# Interface replacements in a minibinder against an Imm40 family immunity protein

Target, an Imm40 family immunity protein from Bacteroidota: MNDVIWSYSIDKILGSGLSLESLGIKNWALSRQKVLQVLEQFRELQVPILGGDVYRLVNGALRSNYDNWYCDELPNEFLSDFVIRSIDKAKQYIESYNIKKGDDIFFTLVPKV

Starting minibinder, 90 residues: MSEREKFFLRIFRFLRKLFPNEPSIFNIDKDLIEEIEEEEEDDDDDDDEEEKRLKSRLKQILLIVKQERPNMFDAVVRVFGAEEIEKILQ

Predicted structure:
Amino acid sequence: MNDVIWSYSIDKILGSGLSLESLGIKNWALSRQKVLQVLEQFRELQVPILGGDVYRLVNGALRSNYDNWYCDELPNEFLSDFVIRSIDKAKQYIESYNIKKGDDIFFTLVPKV
Amino acid sequence: MSEREKFFLRIFRFLRKLFPNEPSIFNIDKDLIEEIEEEEEDDDDDDDEEEKRLKSRLKQILLIVKQERPNMFDAVVRVFGAEEIEKILQ
């Protein structure tokens, strides 16, 4: 029996990634290519992104490396504006992230639901 | 370090992004957090005093986040599990 973390639709989209359940974290980590595709799906669904974390896959285990980003709502900001701004910030962070040679890097997303 | 202490530190790590200008609020050595990230094996010792101190500090931070950043608090509850967060806040 699968518990719903965010929503049925969001969990289905994120669920193609690597589970962090072994760390006690009810979320998924996605490769750069996958997470960029997912961000476009969230734009269509009008799901803003509060932030995310970066993980490195080492010997079959995901390890956080402290790299992260966040995007706070602005006072009196419309949801549609926050969706655009928060997804664009996530996309910019992920696209510009410097993947060091030999590192296998994954990203998590924290949607606002 | 016990598995429960590691779990608490993962919550601390998740919360750090909310307080980029207030690192002292965590009152936890950054080098210790990075050491956990690199360890693949657990220590045998169960340090109840350190665990209690981490839990107490984490509770303080979570109460601040609940009041000031309710959307992120909701995310914490979902990501780490409502039951586990309730245990910390008790």
């Amino acid at each position: 029996m699968n518990d719903v973390i965010w929503s049925y639709s969001i969990d289905k989209i994120l669920g193609s990634g690597l589970s962090l359940e072994s760390l006690g974290i009810k979320n998924w980590a996605l490769s750069r290519q996958k997470v960029l595709q997912v961000l476009e799906q969230f734009r269509e669904l009008q799901v803003p992104i509060l932030g995310g974390d970066v993980y490195r896959l080492v010997n079959g285990a995901l390890r956080s490396n402290y790299d992260n980003w966040y995007c706070d709502e602005l006072p009196n900001e419309f949801l549609s504006d926050f969706v655009i701004r928060s997804i664009d910030k996530a996309k910019q962070y992920i696209e510009s992230y410097n993947i060091k040679k030999g590192d296998d890097i994954f990203f998590t997303l924290v949607p606002k639901v | 370090m016990s598995e429960r202490e590691k779990f608490f530190l993962r919550i601390f790590r998740f919360l750090r992004k909310l307080f980029p200008n207030e690192p002292s609020i965590f009152n936890i050595d950054k080098d210790l957090i990075e050491e956990i990230e690199e360890e693949e094996e657990d220590d045998d010792d169960d340090d109840d005093e350190e665990e209690k101190r981490l839990k107490s500090r984490l509770k303080q931070i979570l109460l601040i986040v609940k009041q000031e950043r309710p959307n992120m608090f909701d995310a914490v509850v979902r990501v780490f599990g409502a039951e586990e967060i309730e245990k910390i806040l008790q």

Residues belong to the binder unless marked as the target's. The site was made mostly of strands and loops. Binder helix 1 set F14 against target V110 and paired K17 with target D53, while helix 2 lay along target R63, S64 and Y66. Helix 4 covered the hydrophobic target residues W6 and I25 with A75, V79 and F80.

All structures were computed, and each outcome came from comparing predictions, with nothing measured. Each mutant was built on the best design so far, called the baseline.

## 1. K6E/P20G/N21S

With K6E/P20G/N21S in place, the binder was predicted to bind better. G20 gave up the proline's contact with target Y70, but K17 and L18 settled against that ring, and K17 also reached target G52. I33 left target Y66, and positions 6 and 21 had no lasting contact before or after. Removing a rigid proline may have let helix 1 seat better, though that replacement was not tested alone. This mutant became the baseline.

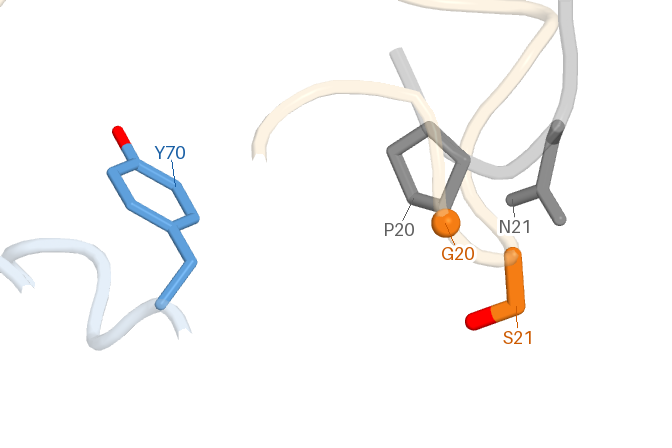
P20G and N21S near target Y70, with old side chains gray, new ones orange and target residues blue. Throughout, dashed lines are the polar contacts of just the one model drawn; a bond that most other predictions lack is treated as absent in the text.

## 2. L18F/E40F/V79A

Predicted binding under L18F/E40F/V79A was impaired. A79 kept the backbone hydrogen bond to target K26 but lost valine's packing against target W6 and I25. F40 dropped the hydrogen bond to target Y66, and F18 only grazed target Y70. Neither new ring appeared to repay the lost packing.

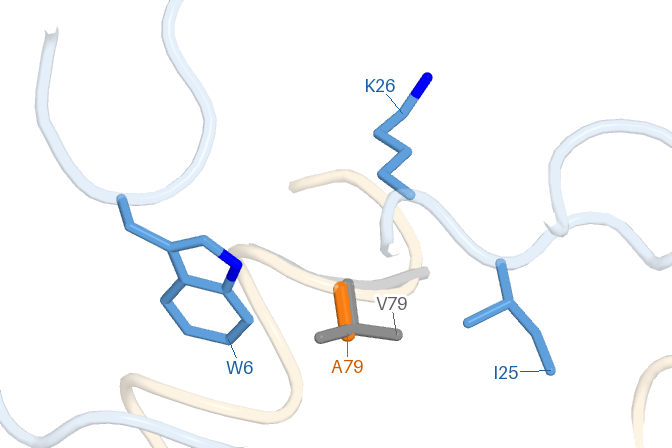
V79A beside target W6, I25 and K26.

## 3. R13E/K17T/V79T

Relative to the baseline, R13E/K17T/V79T sharply lowered predicted affinity. T17 made a hydrogen bond to target D53 in place of the salt bridge and no longer reached target G52 or Y70. T79, valine-shaped but more polar, lost the packing against target W6 and I25. E13 still rested on target Y66, so the other two replacements offered the clearer explanation.

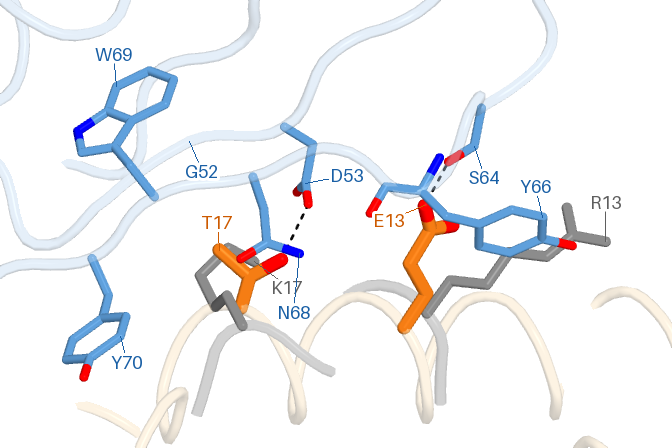
K17T and R13E with target D53, Y66, N68 and Y70.

## 4. F7W/F14M/D74F

Against the baseline, F7W/F14M/D74F lost heavily on predicted binding. F7 had lain against target G24 and F14 against target V110, while D74 had only brushed target V113. The mutant could not be placed reliably, so there were no new contacts to explain the loss.

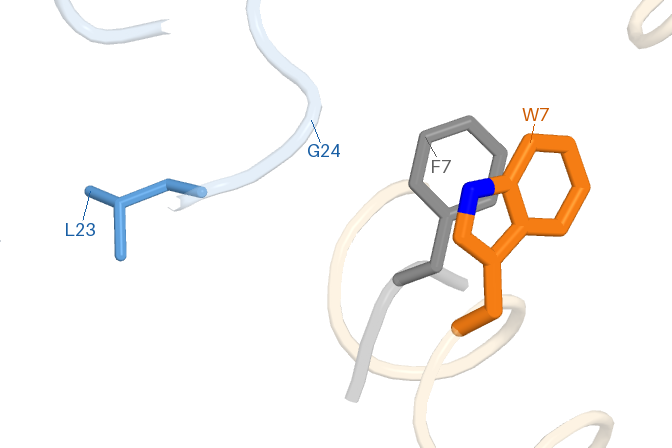
F7W near target L23 and G24.

## 5. F14R/K17Q/R69Y

The F14R/K17Q/R69Y mutant was expected to bind far more weakly than the baseline. It removed the charges that K17 and R69 had paired with target D53 and D72, and put a charge where F14 had met hydrophobic target V110. Any of these could have hurt, but the mutant's position on the target was too uncertain to interpret.

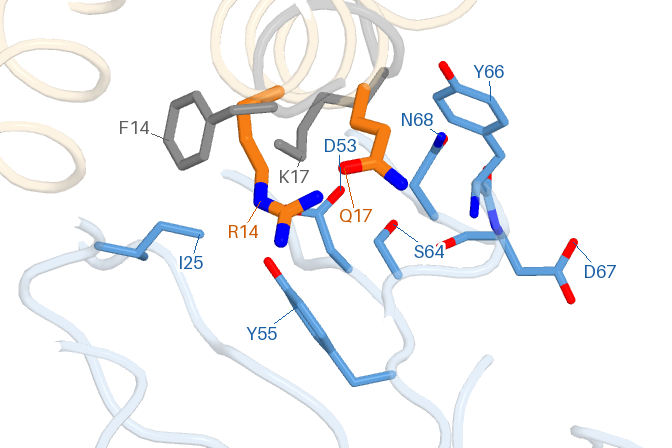
K17Q and F14R laid onto the earlier pose, near target D53, Y55 and N68.

## 6. K17N/R78W/V79L

With K17N/R78W/V79L in place, the binder was predicted to bind worse. Neutral N17 lost the salt bridge to target D53 and hydrogen-bonded to target Y55 instead. W78 kept the arginine's contacts, while L79 held target W6 but not I25. The binder shifted, bringing L18 onto target G52 and D53 and drawing F7 and R10 off target G24 and L23. The lysine may have helped hold helix 1 in register.

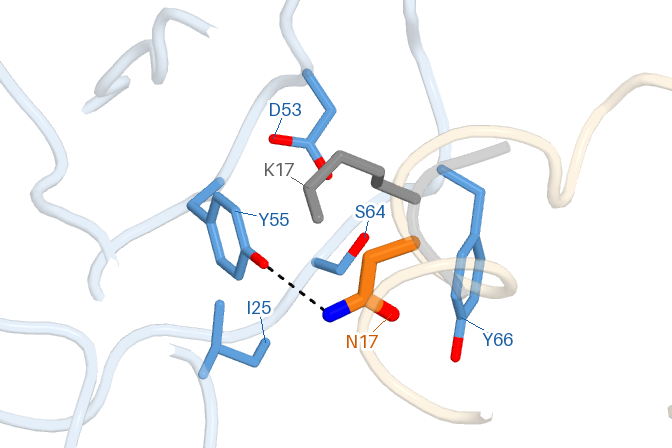
K17N near target D53, Y55 and S64, with the old binder laid onto the new pose.

## 7. R10I/F14L/N71L

Modelled binding under R10I/F14L/N71L was severely impaired. I10 lost the hydrogen bond to the backbone of target L23, and L71 lost the one to target E73. L14 lay against target D53 instead of V110, a poorer match for a hydrocarbon side chain. K17 switched its salt bridge from target D53 to D67 and left target G52 and Y70, suggesting that the disturbance spread along the helix.

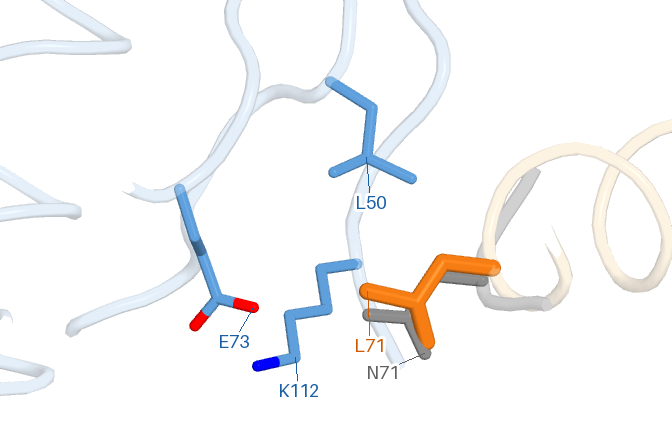
N71L with target L50, E73 and K112.

## 8. R16L/E40W/A75R

Compared with the baseline, R16L/E40W/A75R greatly lowered computed affinity. R75 stayed on target W6 and added a hydrogen bond to the backbone of target I5. W40 touched target Y66 without the glutamate's hydrogen bond, and L16 lost the arginine's faint contacts. The binder shifted and K17 came off target N68 and Y70, losses that may have outweighed the new bond.

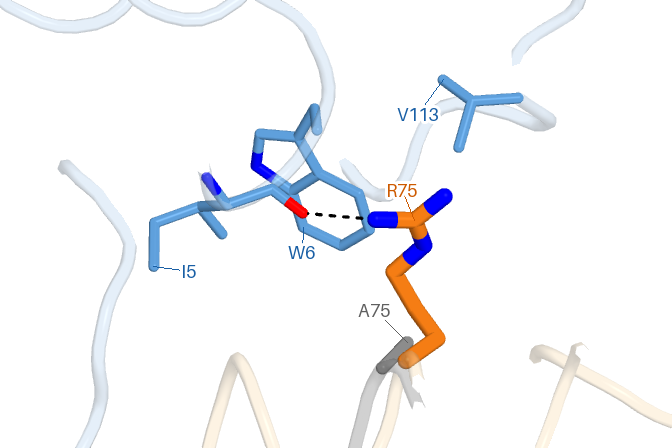
A75R near target I5, W6 and V113, with the old binder laid onto the new pose.

## 9. R10L/E37A/A75M

Against the baseline, R10L/E37A/A75M won on predicted binding. L10 gave up the hydrogen bond to target L23 and only skimmed the surface, and A37 lost a marginal contact with target Y66. M75 offered target W6 a longer, flexible hydrophobic side chain.

The binder shifted so that F14 also met target W6, while E6 packed against target Y66 and R13 bonded to its backbone. This seating apparently outweighed losses that included the salt bridge from R69 to target D72. No single replacement could be credited, and all three were carried into the new baseline.

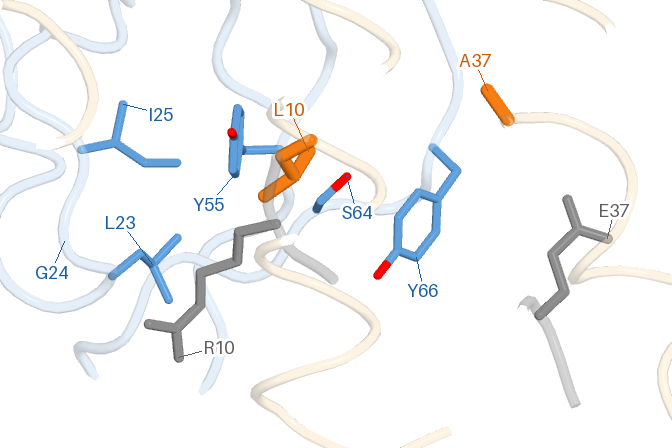
R10L and E37A with target L23, I25, Y55, S64 and Y66.

## 10. F14H/K30Y/V79P

The F14H/K30Y/V79P mutant was expected to bind much more weakly than the baseline. F14 and V79 had both leaned on target W6, and K30 on target D72. No dependable pose emerged for the mutant. On chemical grounds, histidine may have been too polar for the patch, and proline may have distorted helix 4.

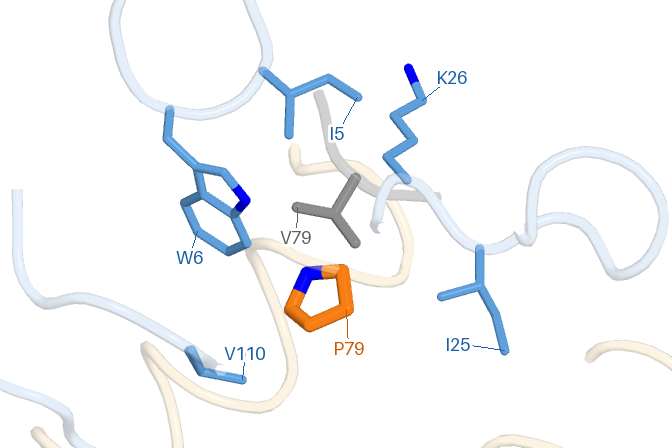
V79P near target W6, I25 and K26.

## 11. E6F/R78M/V79Y

With E6F/R78M/V79Y in place, the binder was modelled as binding worse. F6 stayed on target Y66, and Y79 spread onto target I25, K26 and N27. However, M78 lost the hydrogen bond to the backbone of target I5, and F7, G20 and S21 lost contacts with target G24, E73 and K112, respectively. The tyrosine's wider reach seemed not to make up for these losses.

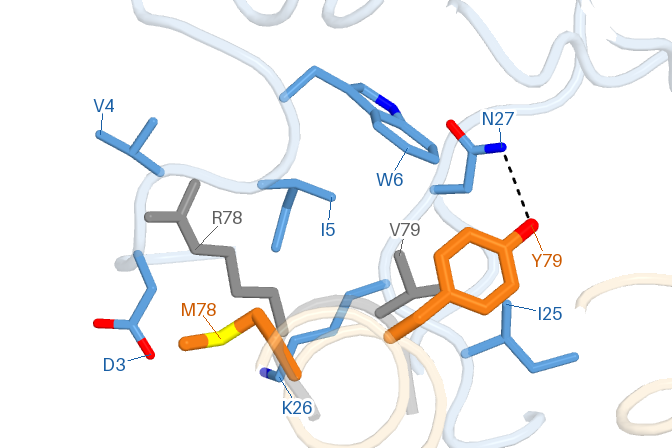
V79Y and R78M with target I5, W6, I25, K26 and N27.

## 12. F7L/R16L/G20A

Predicted binding under F7L/R16L/G20A was strongly impaired. The binder took a different pose in which none of the new residues held a stable contact. Gone were the packing of F7 on target G24, the salt bridge from R16 to target D72 and the backbone bond from G20 to target E73. That bond may have depended on glycine's small size or flexibility.

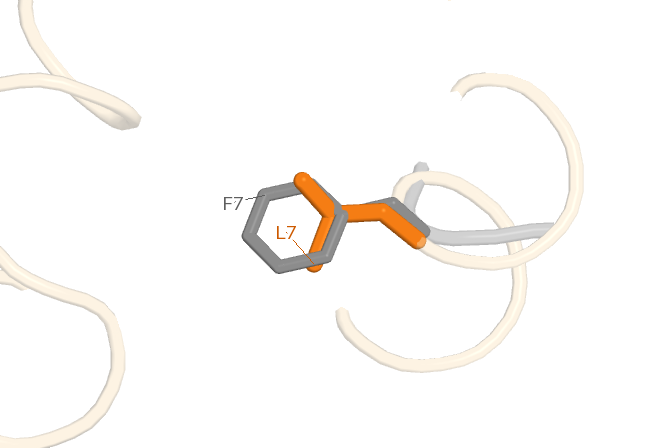
F7L, with the old binder laid onto the new pose and no target residue near enough to draw.

## 13. R13K/R78M/V79A

Relative to the baseline, R13K/R78M/V79A steeply lowered predicted affinity. K13 kept the charge but lost the arginine's packing and hydrogen bond at target Y66. The binder sat differently, with M78 moving from target I5 to W6, N27 and V110, and A79 losing its backbone bond to target K26. Weakening helices 1 and 4 together may have unseated it.

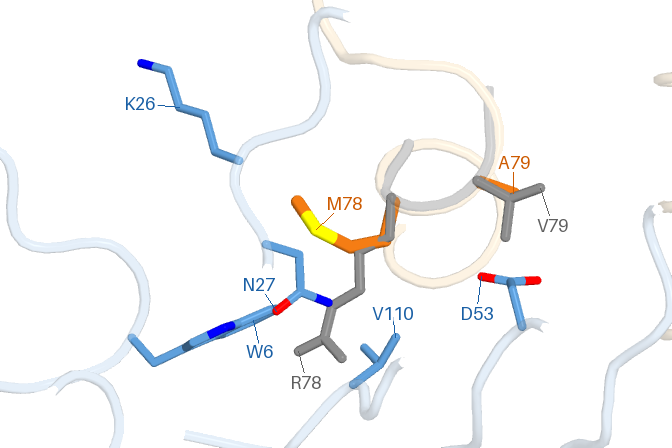
R78M and V79A near target W6, K26, N27 and V110, with the old binder laid onto the new pose.

## 14. G20P/S21N/M75A

Against the baseline, G20P/S21N/M75A lost by a wide margin on computed binding. All three replacements restored starting residues. P20 and N21 lost the hydrogen bonds to target E73 and K112. A75 still touched target W6, but the binder shifted and F14 left that ring. This supported the value of G20, S21 and M75 as a group, without separating them.

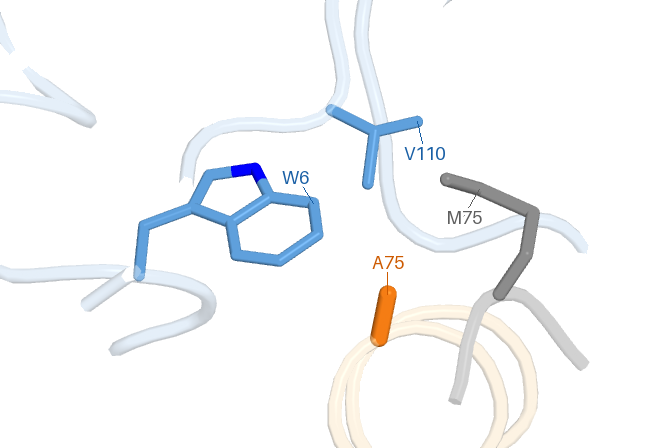
M75A near target W6 and V110, with the old binder laid onto the new pose.

## 15. F14W/S21D/R78W

The F14W/S21D/R78W mutant was expected to show far weaker binding than the baseline. In a changed pose, W14 moved to target D53, Y66 and N68, while W78 took over target W6 and V110. D21 left target K112 for a salt bridge with target K89. Tryptophan may have been too bulky for the place F14 had filled.

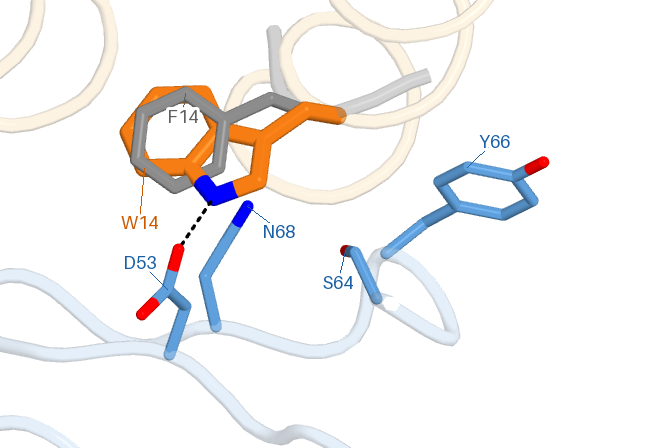
F14W near target D53, Y66 and N68, with the old binder laid onto the new pose.

## 16. F7W/R16F/M75Y

With F7W/R16F/M75Y in place, the binder was predicted to bind much worse. W7 bonded to the backbone of target L23, and Y75 remained on target W6. F16 lost the arginine's packing on target Y70 and its salt bridge to target D72, while E6 and R13 loosened their hold on target Y66. The lost charge pair was a plausible contributor.

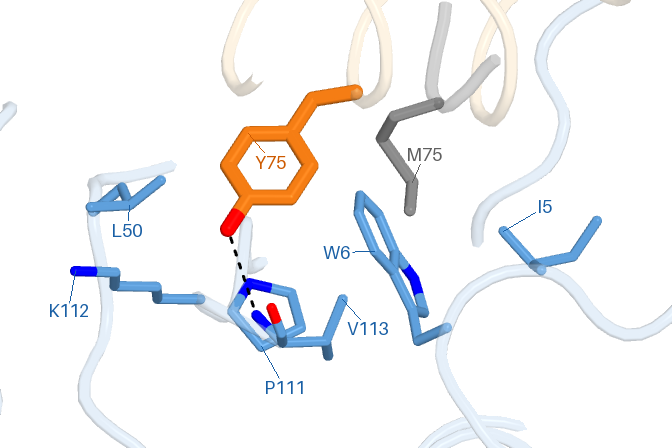
M75Y with target I5, W6, L50 and V113.

## The best design

The best design was mutant 9, which carried K6E/R10L/P20G/N21S/E37A/A75M relative to the start. It was predicted to bind far better than the starting design, and its interface was modelled with confidence.

Final sequence: MSEREEFFLLIFRFLRKLFGSEPSIFNIDKDLIEEIAEEEEDDDDDDDEEEKRLKSRLKQILLIVKQERPNMFDMVVRVFGAEEIEKILQ

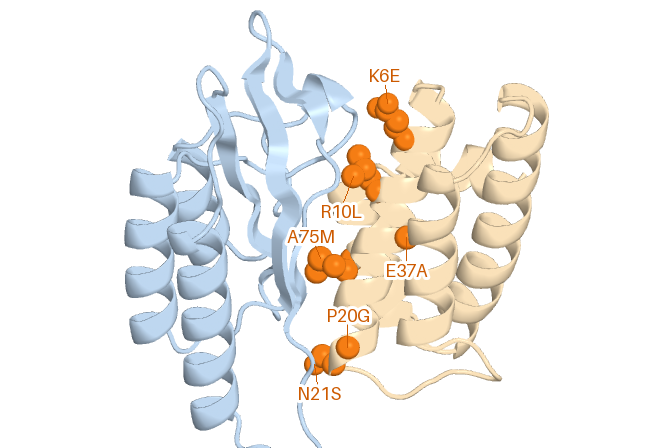
The final complex, with the target pale blue, the binder pale orange and side chains that differ from the start as orange spheres.

## What the predictions favored

Replacements always came in groups, so these preferences were inferred. The predictions favored a fitted hydrophobic cluster around target W6, made of F14, M75 and V79, with F80 on target I25. Every mutant that replaced F14 fared far worse, and every one that replaced V79 fell behind, whether the new residue was smaller, larger or more polar.

They also favored long, positively charged side chains that both packed and made polar bonds: K17 at target D53, R16 at target Y70 and D72, R13 at target Y66 and R78 at the backbone of target I5. Small G20 and S21 suited the close approach to target E73 and K112. Positions 10 and 37 could give up their charges, at least as leucine and alanine alongside M75.

The changes to avoid, by these predictions, were shortening and neutralizing K17, swapping out those arginines, and adding aromatic bulk at the interface. New local contacts often came with lost ones elsewhere, so the favored binder kept helices 1 and 4 seated together.